Nanobody substitutions against a plasmid-related protein from Pseudomonadota

A phenylalanine at the end of a helix stands out on this plasmid-related protein from Pseudomonadota, with aliphatic side chains on one side and a polar C-terminal tail on the other. The binder is a nanobody, and residues are numbered sequentially along each chain. Every interface here is a computed model, and every effect on binding is predicted from it, not measured.

Target sequence: MSATLTTLKERYSVLLTLAQLAEVLNRSPDGLRISLSSSQSDWADQINSTKVKIGRRVYFRTEGIARLIDEAFSAHDS

Starting nanobody: QVQLVESGGGVVQPGRSLRLSCAASGFTGLFNTLGWYRQAPGKQRELVASILSIGGETKYADSVKGRFTISRDNSKNTMYLQMNSLKPEDTAVYYCARGVLILTRGLVEYDYWGQGTQVTVSS

This is the structural model for those sequences.
């Protein structure tokens, strides 16, 4: 388990709300919502692939978000 | 407003150590990529070390691995660069920076930079 996943699970547990994901990504919740719904970019698709609906509520799997962060950081300045 | 202020630079002899500090203020987000960059005269700015604010994962340029250590003190909102076994080739202006990962490309979009601190290594 990566240090990123461990930290995110300790702070947010196994699922992130949109507001919590916005905090992780340094975005406003409204800005993130718009970007995820209207964006045609690969990162929006990757983030949306972690989406889980439980009833009427939308969440994002913390493990999926942590993996995306770790992959991006590993590729950083290679 | 977000500010980054470097300190700890100076003139030292080869083989000695320095510790740079980057004090951050005005930050509201939890997830950042923080980094130290350097630029010697006539050269392009280059990454020295970076640290992921969540989890604390680090990366280093090959030229500094084993000699430099990046760290962060969340209670002080301060990032450090411990520079050991300094060489004349380490002479540069050192900048701290803060950015956001662009997840699809593995790039960091740096939105804030410090003003820089001079490190000079000479006998």
């Amino acid at each position: 388990m990566s240090a990123t996943l461990t930290t995110l699970k300790e702070r947010y547990s196994v699922l992130l709300t949109l507001a919590q994901l916005a905090e992780v990504l340094n975005r406003s919740p409204d800005g993130l919502r718009i970007s995820l719904s209207s964006s045609q970019s690969d990162w929006a698709d990757q983030i949306n692939s972690t989406k889980v609906k439980i009833g009427r509520r939308v969440y994002f799997r913390t493990e999926g978000i942590a993996r995306l962060i770790d992959e991006a950081f590993s590729a950083h300045d290679s | 407003q977000v500010q980054l202020v470097e300190s700890g630079g100076g003139v030292v002899q080869p083989g000695r150590s320095l510790r740079l500090s980057c004090a951050a203020s005005g930050f509201t987000g939890l997830f950042n990529t923080l980094g130290w960059y350097r630029q010697a005269p006539g050269k392009q700015r280059e990454l020295v070390a970076s640290i992921l604010s969540i989890g604390g994962e680090t990366k280093y340029a090959d030229s500094v691995k084993g000699r430099f250590t990046i760290s962060r003190d969340n209670s002080k909102n301060t990032m450090y660069l411990q520079m050991n076994s300094l060489k004349p080739e380490d002479t540069a202006v050192y900048y701290c920076a803060r950015g956001v990962l662009i997840l699809t490309r593995g790039l960091v979009e740096y939105d804030y930079w410090g003003q820089g601190t001079q490190v000079t290594v000479s006998s």

That phenylalanine is Phe73, surrounded at the start by the binder's Thr33, Leu52, Glu57, Lys59 and Leu101. CDR1 also reaches target Glu23, Val24 and Asn26, CDR2 meets the N-terminal helix, and CDR3 spans from target Trp43 to His76 in the tail. This nanobody is the first working design, and all substitutions are in the binder.

Round 1, L52K/K59N/T104G, ranks lower than the working design. No reliable pose emerges, so any explanation rests on the original contacts. Lysine puts a charge where Leu52 lies against target Ile69 and Phe73, asparagine may be too short for Lys59's hydrogen bonds to the tail backbone, and glycine removes the side chain touching target Asp42 and Trp43.

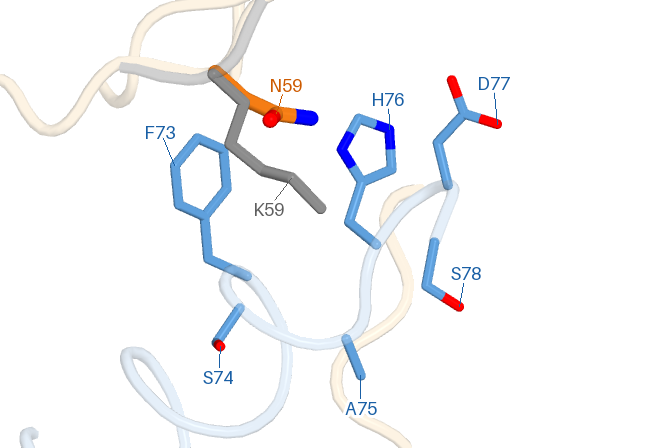
K59N is overlaid on the earlier pose beside target Phe73 through Ser78, with the old side chain gray, the new one orange and target residues blue. These views use one predicted model apiece and draw its polar contacts as dashes; the description keeps to bonds found in a majority of the models.

With I51L/V108P/Y110L in round 2, predicted affinity decreases. In the working design, Ile51 only grazes target Phe73, while Val108 rests on target His76 and Tyr110 hydrogen bonds to it. The variant's placement is uncertain, but a leucine side chain cannot make that bond, and proline may distort CDR3.

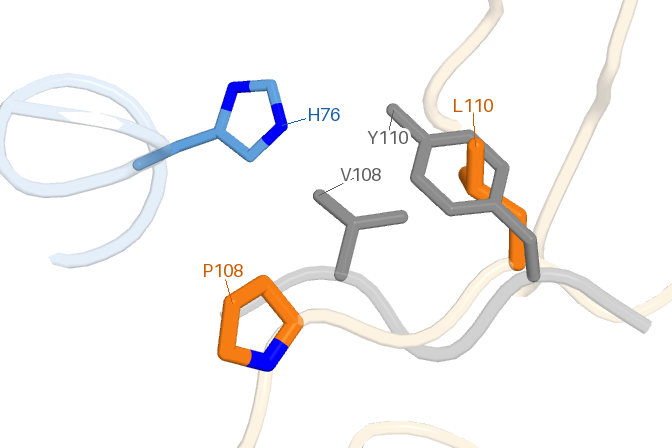
V108P/Y110L is overlaid on the earlier pose beside target His76.

Round 3 brings L30I/F31H/L52I, which is predicted to bind more weakly. The original side chains cover target Glu23, Val24, Ile69 and Phe73. Histidine may be too polar for this mostly hydrophobic surface, and isoleucine's branch near the backbone may fit poorly, though there is no dependable pose to check.

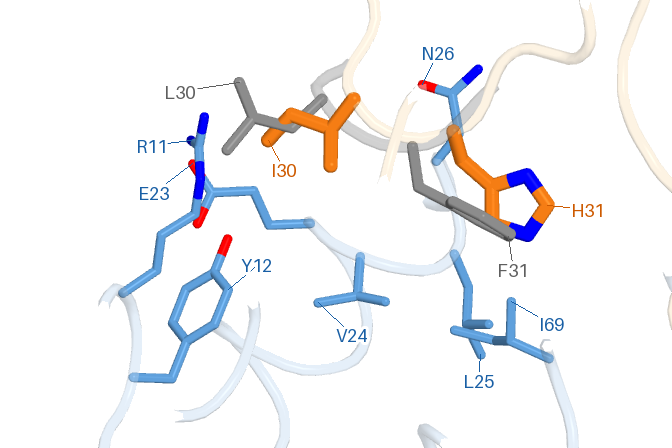
F31H/L30I is shown with target Arg11, Tyr12, Glu23 through Asn26, and Ile69.

In round 4, G106L/V108H/Y110T ranks lower. All three original residues engage target His76, with Gly106 making a hydrogen bond between backbones. The new arrangement is unresolved; added bulk at 106 and 108 and a shorter reach at 110 plausibly loosen the hold on the tail.

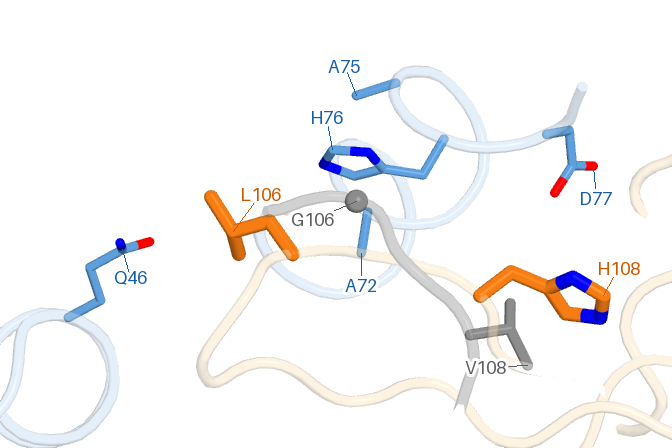
G106L/V108H appears with target Gln46, Ala72 and Ala75 through Asp77.

Predicted affinity decreases sharply with I51L/L52W/V108G in round 5. The variant cannot be placed with confidence. Tryptophan may overfill the space Leu52 occupies beside target Ile69 and Phe73, while glycine gives up Val108's packing on target His76 and adds loop flexibility.

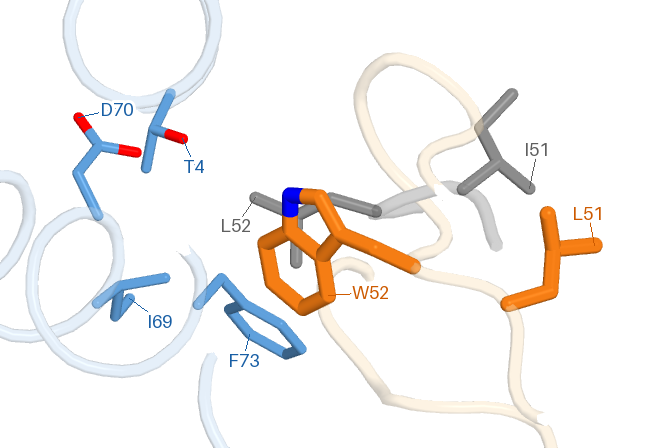
L52W/I51L is shown with target Thr4, Ile69, Asp70 and Phe73.

Round 6, K59N/T104G/V108G, ranks far lower. Each substitution trims a side chain that touches the target, at Phe73, Trp43 and His76 respectively. Losing support in several places together is a likely cause, although the variant yields no trustworthy pose.

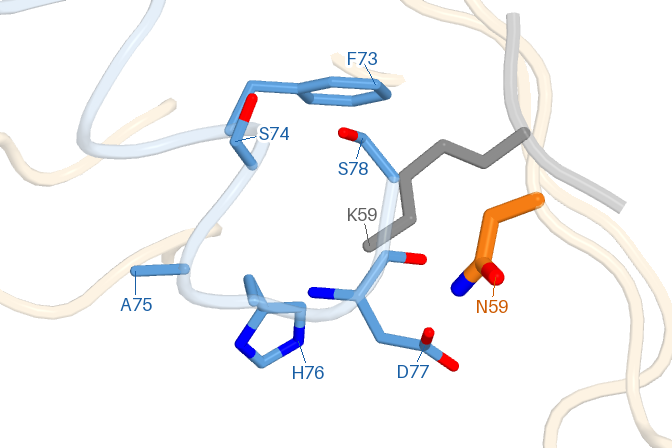
K59N is shown beside target Phe73 through Ser78.

The round 7 variant, F31H/L101W/G106W, is predicted to bind more weakly, and its contacts remain uncertain. Histidine again adds polarity opposite target Val24 and Ile69. The tryptophans may crowd the places where Leu101 meets target Ala72 and Phe73 and where Gly106 approaches the tail.

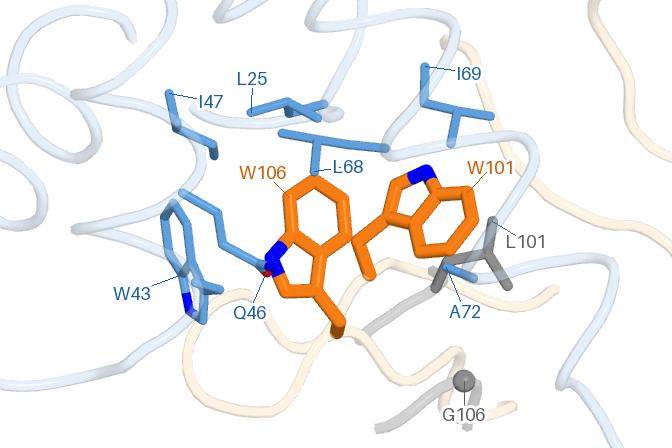
G106W/L101W is overlaid on the earlier pose near target Leu25, Trp43, Ile69 and Ala72.

For I54Q/G55I/V108L in round 8, predicted affinity decreases. Ile54 sits on target Thr7 and Leu8, Gly55 skims the same helix, and Val108 touches target His76. Absent a reliable pose, one reading is that polarity at 54 and extra bulk at 55 and 108 suit these surfaces poorly.

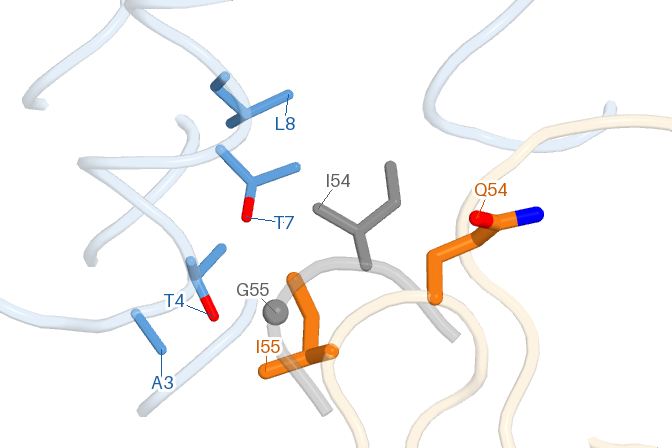
G55I/I54Q appears with target Ala3, Thr4, Thr7 and Leu8.

Round 9 tries E57R/K59H/Y110Q and ranks lower. Glu57 lies near the like charge of target Asp70, so arginine might be expected to help. Any benefit may be outweighed by disturbing the hydrogen bonds from Lys59 and Tyr110 to the tail, but the pose is too uncertain to tell.

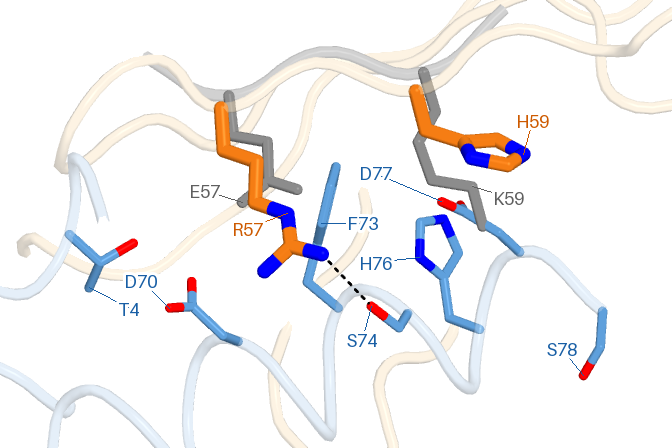
K59H/E57R is shown with target Asp70, Phe73, His76 and Asp77.

L52K/E57R/L103F, in round 10, is predicted to bind far more weakly. No convincing pose results. Lysine again brings charge to the hydrophobic contact at 52, and a rigid aromatic ring may not fit where Leu103 nestles among target Leu68, Ile69 and Ala72. The starting nanobody remains the working design.

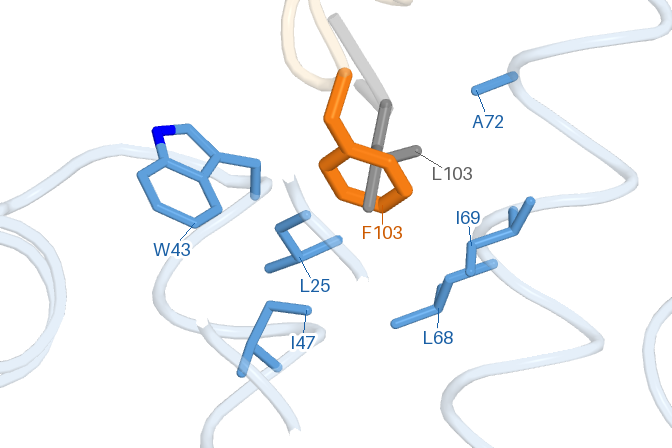
L103F appears among target Leu25, Trp43, Ile47, Leu68, Ile69 and Ala72.

Round 11, F31L/T33V/I54V, ranks far higher and becomes the working design. Leu31 keeps the contact with target Ile69 and trades Val24 for Leu25. Val33 still meets target Phe73, with a methyl replacing threonine's hydroxyl, and the smaller Val54 touches target Thr4 as well as Thr7 and Leu8. Binder Leu30 shifts from target Glu23 to Val24, and Lys59 gains packing on target His76. Since the backbone hydrogen bonds from positions 30 and 31 to target Asn26 disappear, better nonpolar fit is the likely explanation, though no single substitution can be credited.

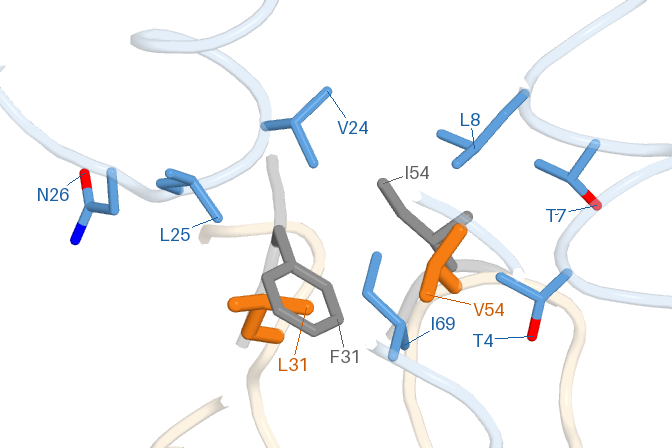
F31L/I54V is shown with target Thr4, Thr7, Leu8, Val24 through Asn26, and Ile69.

With E57M/L103I/T104E in round 12, predicted affinity increases, and all three are carried forward. Neutral Met57 lies against target Asp70 as well as Phe73. Ile103 retains target Leu68 and Ile69 and reaches Ala72, which Leu103 no longer packs against in the preceding model. Glu104 preserves threonine's contact with target Trp43 and adds a salt bridge to Arg27. Both the charge pairing and the added packing may contribute.

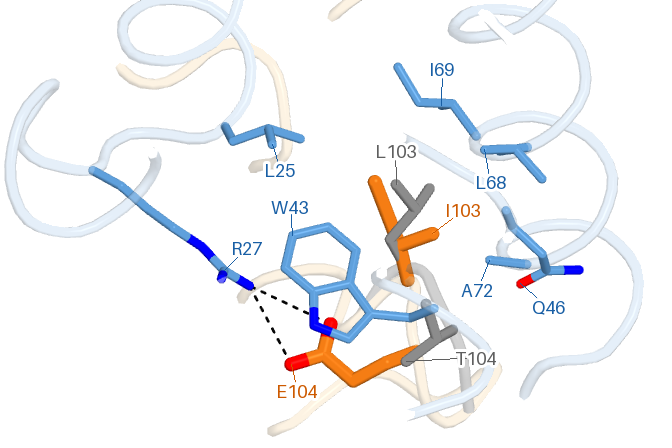
L103I/T104E appears with target Arg27, Trp43, Leu68, Ile69 and Ala72.

Round 13, L34M/M57E/V100Q, leaves predicted affinity about the same and is not kept. Neither residue at 34 holds a stable target contact, and Gln100 only brushes target Asn26, where valine has no lasting contact. Glu57 stays on target Phe73 and hydrogen bonds to the Ala3 backbone, but brings negative charge close to Asp70. Binder Leu30 also picks up target Tyr12. These gains and costs may cancel.

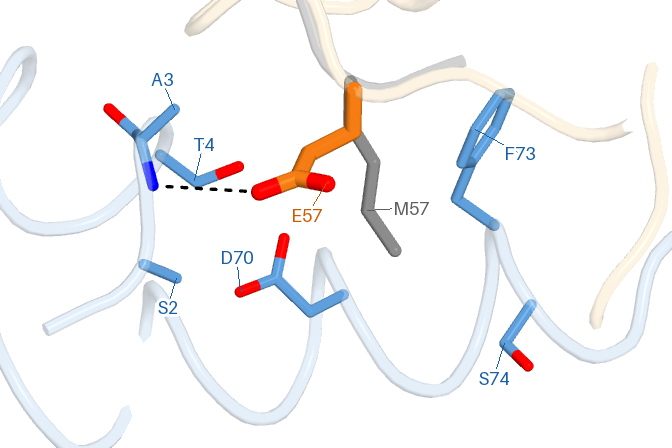
M57E is shown with target Ser2 through Thr4, Asp70, Phe73 and Ser74.

In round 14, S50F/L52Y/I102E ranks far lower. Ser50 and Leu52 both lie against target Phe73, and Ser50 hydrogen bonds to target His76, while Ile102 has no persistent partner. The variant has no dependable pose, but crowding from two aromatic rings is plausible, in keeping with the earlier tryptophan at 52.

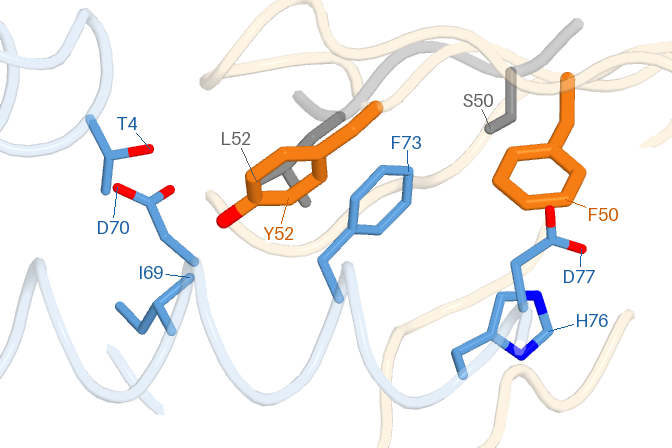
L52Y/S50F appears with target Ile69, Asp70, Phe73 and His76.

Round 15 brings L34M/M57E/L101N, which is predicted to bind more tightly and becomes the working design. Met34 makes no stable target contact, and Glu57 again sits on target Phe73 near Asp70. Asn101 gives up leucine's packing on target Ile69, Ala72 and Phe73 and merely grazes Leu25. Elsewhere, binder Thr28 gains a hydrogen bond to target Asn26, Leu30 reaches target Arg11, and Leu31 forms a backbone hydrogen bond with target Val24 while leaving Leu25. Binder Ser50 loses its contacts with target Phe73 and His76.

Comparison with round 13 points toward L101N, although V100Q there prevents a clean separation. Asparagine's own contacts do not explain the gain; it may let CDR1 settle differently.

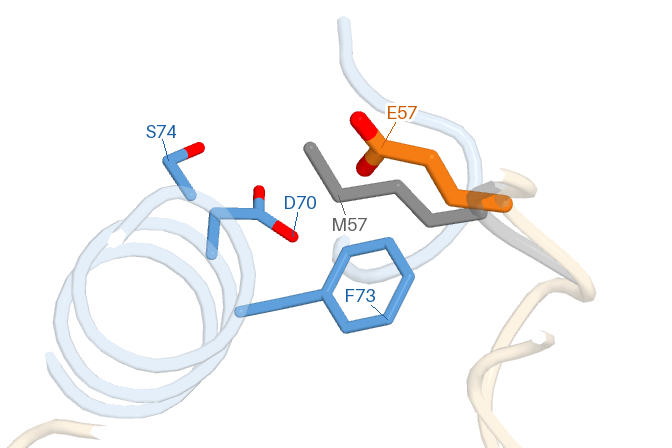
M57E is shown beside target Asp70, Phe73 and Ser74.

Under G29R/I51A/L107D in round 16, the modelled interface deteriorates greatly. The original residues only skim the target. Arg29 now leans on target Asn26, Asp107 packs against target His76 and bonds to its backbone, and Ala51 remains marginal. New hydrogen bonds also link binder Leu31 and Val100 to target Asn26, and binder Ser50 to target His76. However, the bonds Thr28 and Leu31 gained in round 15 vanish, as does Ile102's packing on target Ala72. Those losses may matter more, but the contacts do not readily explain so large a drop.

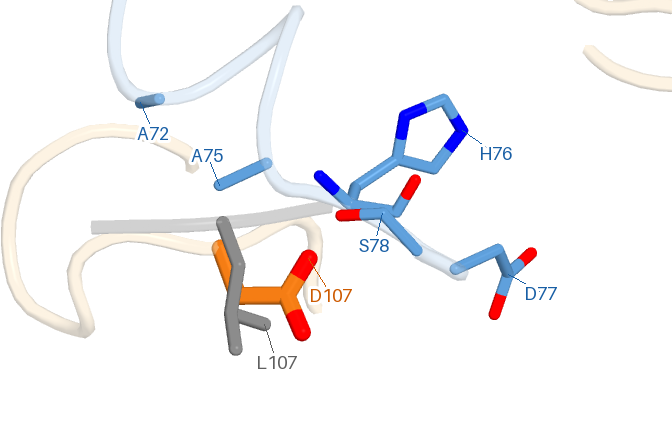
L107D appears with target Ala72 and Ala75 through Ser78.

Round 17, N101R/G106A/Y110N, ranks lower. Positions 101 and 106 lose their faint contacts. Tyr110, which by now packs against and hydrogen bonds to target Asp77, gives way to an asparagine bonded to His76. Binder Ile103 also leaves target Ile47, and Val108 leaves target Phe73, suggesting a generally looser CDR3.

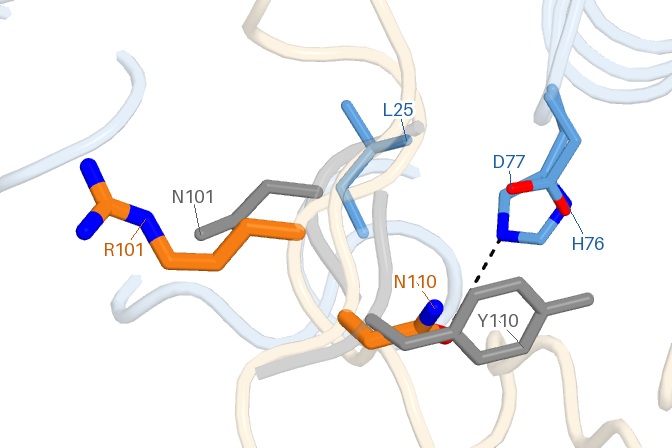
Y110N/N101R is shown with target Leu25, His76 and Asp77.

With K59N/E104G/V108E in round 18, predicted affinity decreases steeply. Asn59 touches target Phe73 and Asp77 but lacks lysine's hydrogen bond to the former's backbone and salt bridge to the latter. Gly104 forfeits the salt bridge to target Arg27 and most contact with Trp43. Glu108 scarcely reaches target His76, whereas valine rests on Phe73 and Asp77 and pairs backbones with Ser78. Binder Ser50 regains target Phe73, apparently too little to compensate.

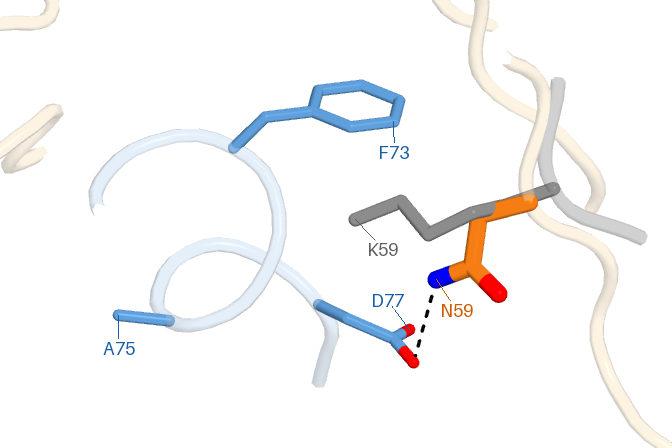
K59N appears beside target Phe73, Ala75 and Asp77.

The best design overall is the working design from round 15. It carries F31L/T33V/L34M/I54V/L101N/L103I/T104E, ranks far higher than the start and has a confidently predicted interface.

Final nanobody: QVQLVESGGGVVQPGRSLRLSCAASGFTGLLNVMGWYRQAPGKQRELVASILSVGGETKYADSVKGRFTISRDNSKNTMYLQMNSLKPEDTAVYYCARGVNIIERGLVEYDYWGQGTQVTVSS

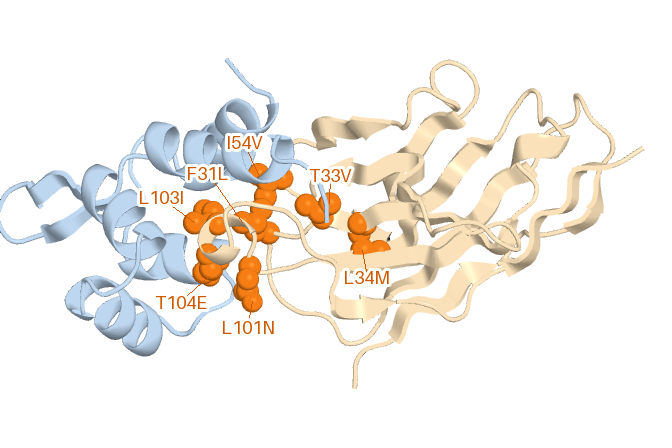
The whole final complex shows the target in pale blue and the binder in pale orange, with side chains that differ from the start as orange spheres.

The predictions favor a core of modest aliphatic side chains. Binder Val33, Leu52 and Val108 surround target Phe73, Leu31 covers target Val24 and Ile69, Ile103 fits among target Leu25, Ile47, Leu68 and Ile69, and Val54 lies along the N-terminal helix. Around that core they favor matched polar partners: Lys59 and Tyr110 for target Asp77, Glu104 for target Arg27, and CDR1 hydrogen bonds to target Val24 and Asn26. Position 101 need not be hydrophobic, and glutamate is tolerated at 57 despite target Asp70.

Because the substitutions come in groups, the cautions are inferences. The predictions disfavor aromatic bulk at 50, 52 or 103, charge at 52, histidine at 31, shorter side chains at 59 or 110, glycine at 104, and the tested replacements of Gly106 and Val108.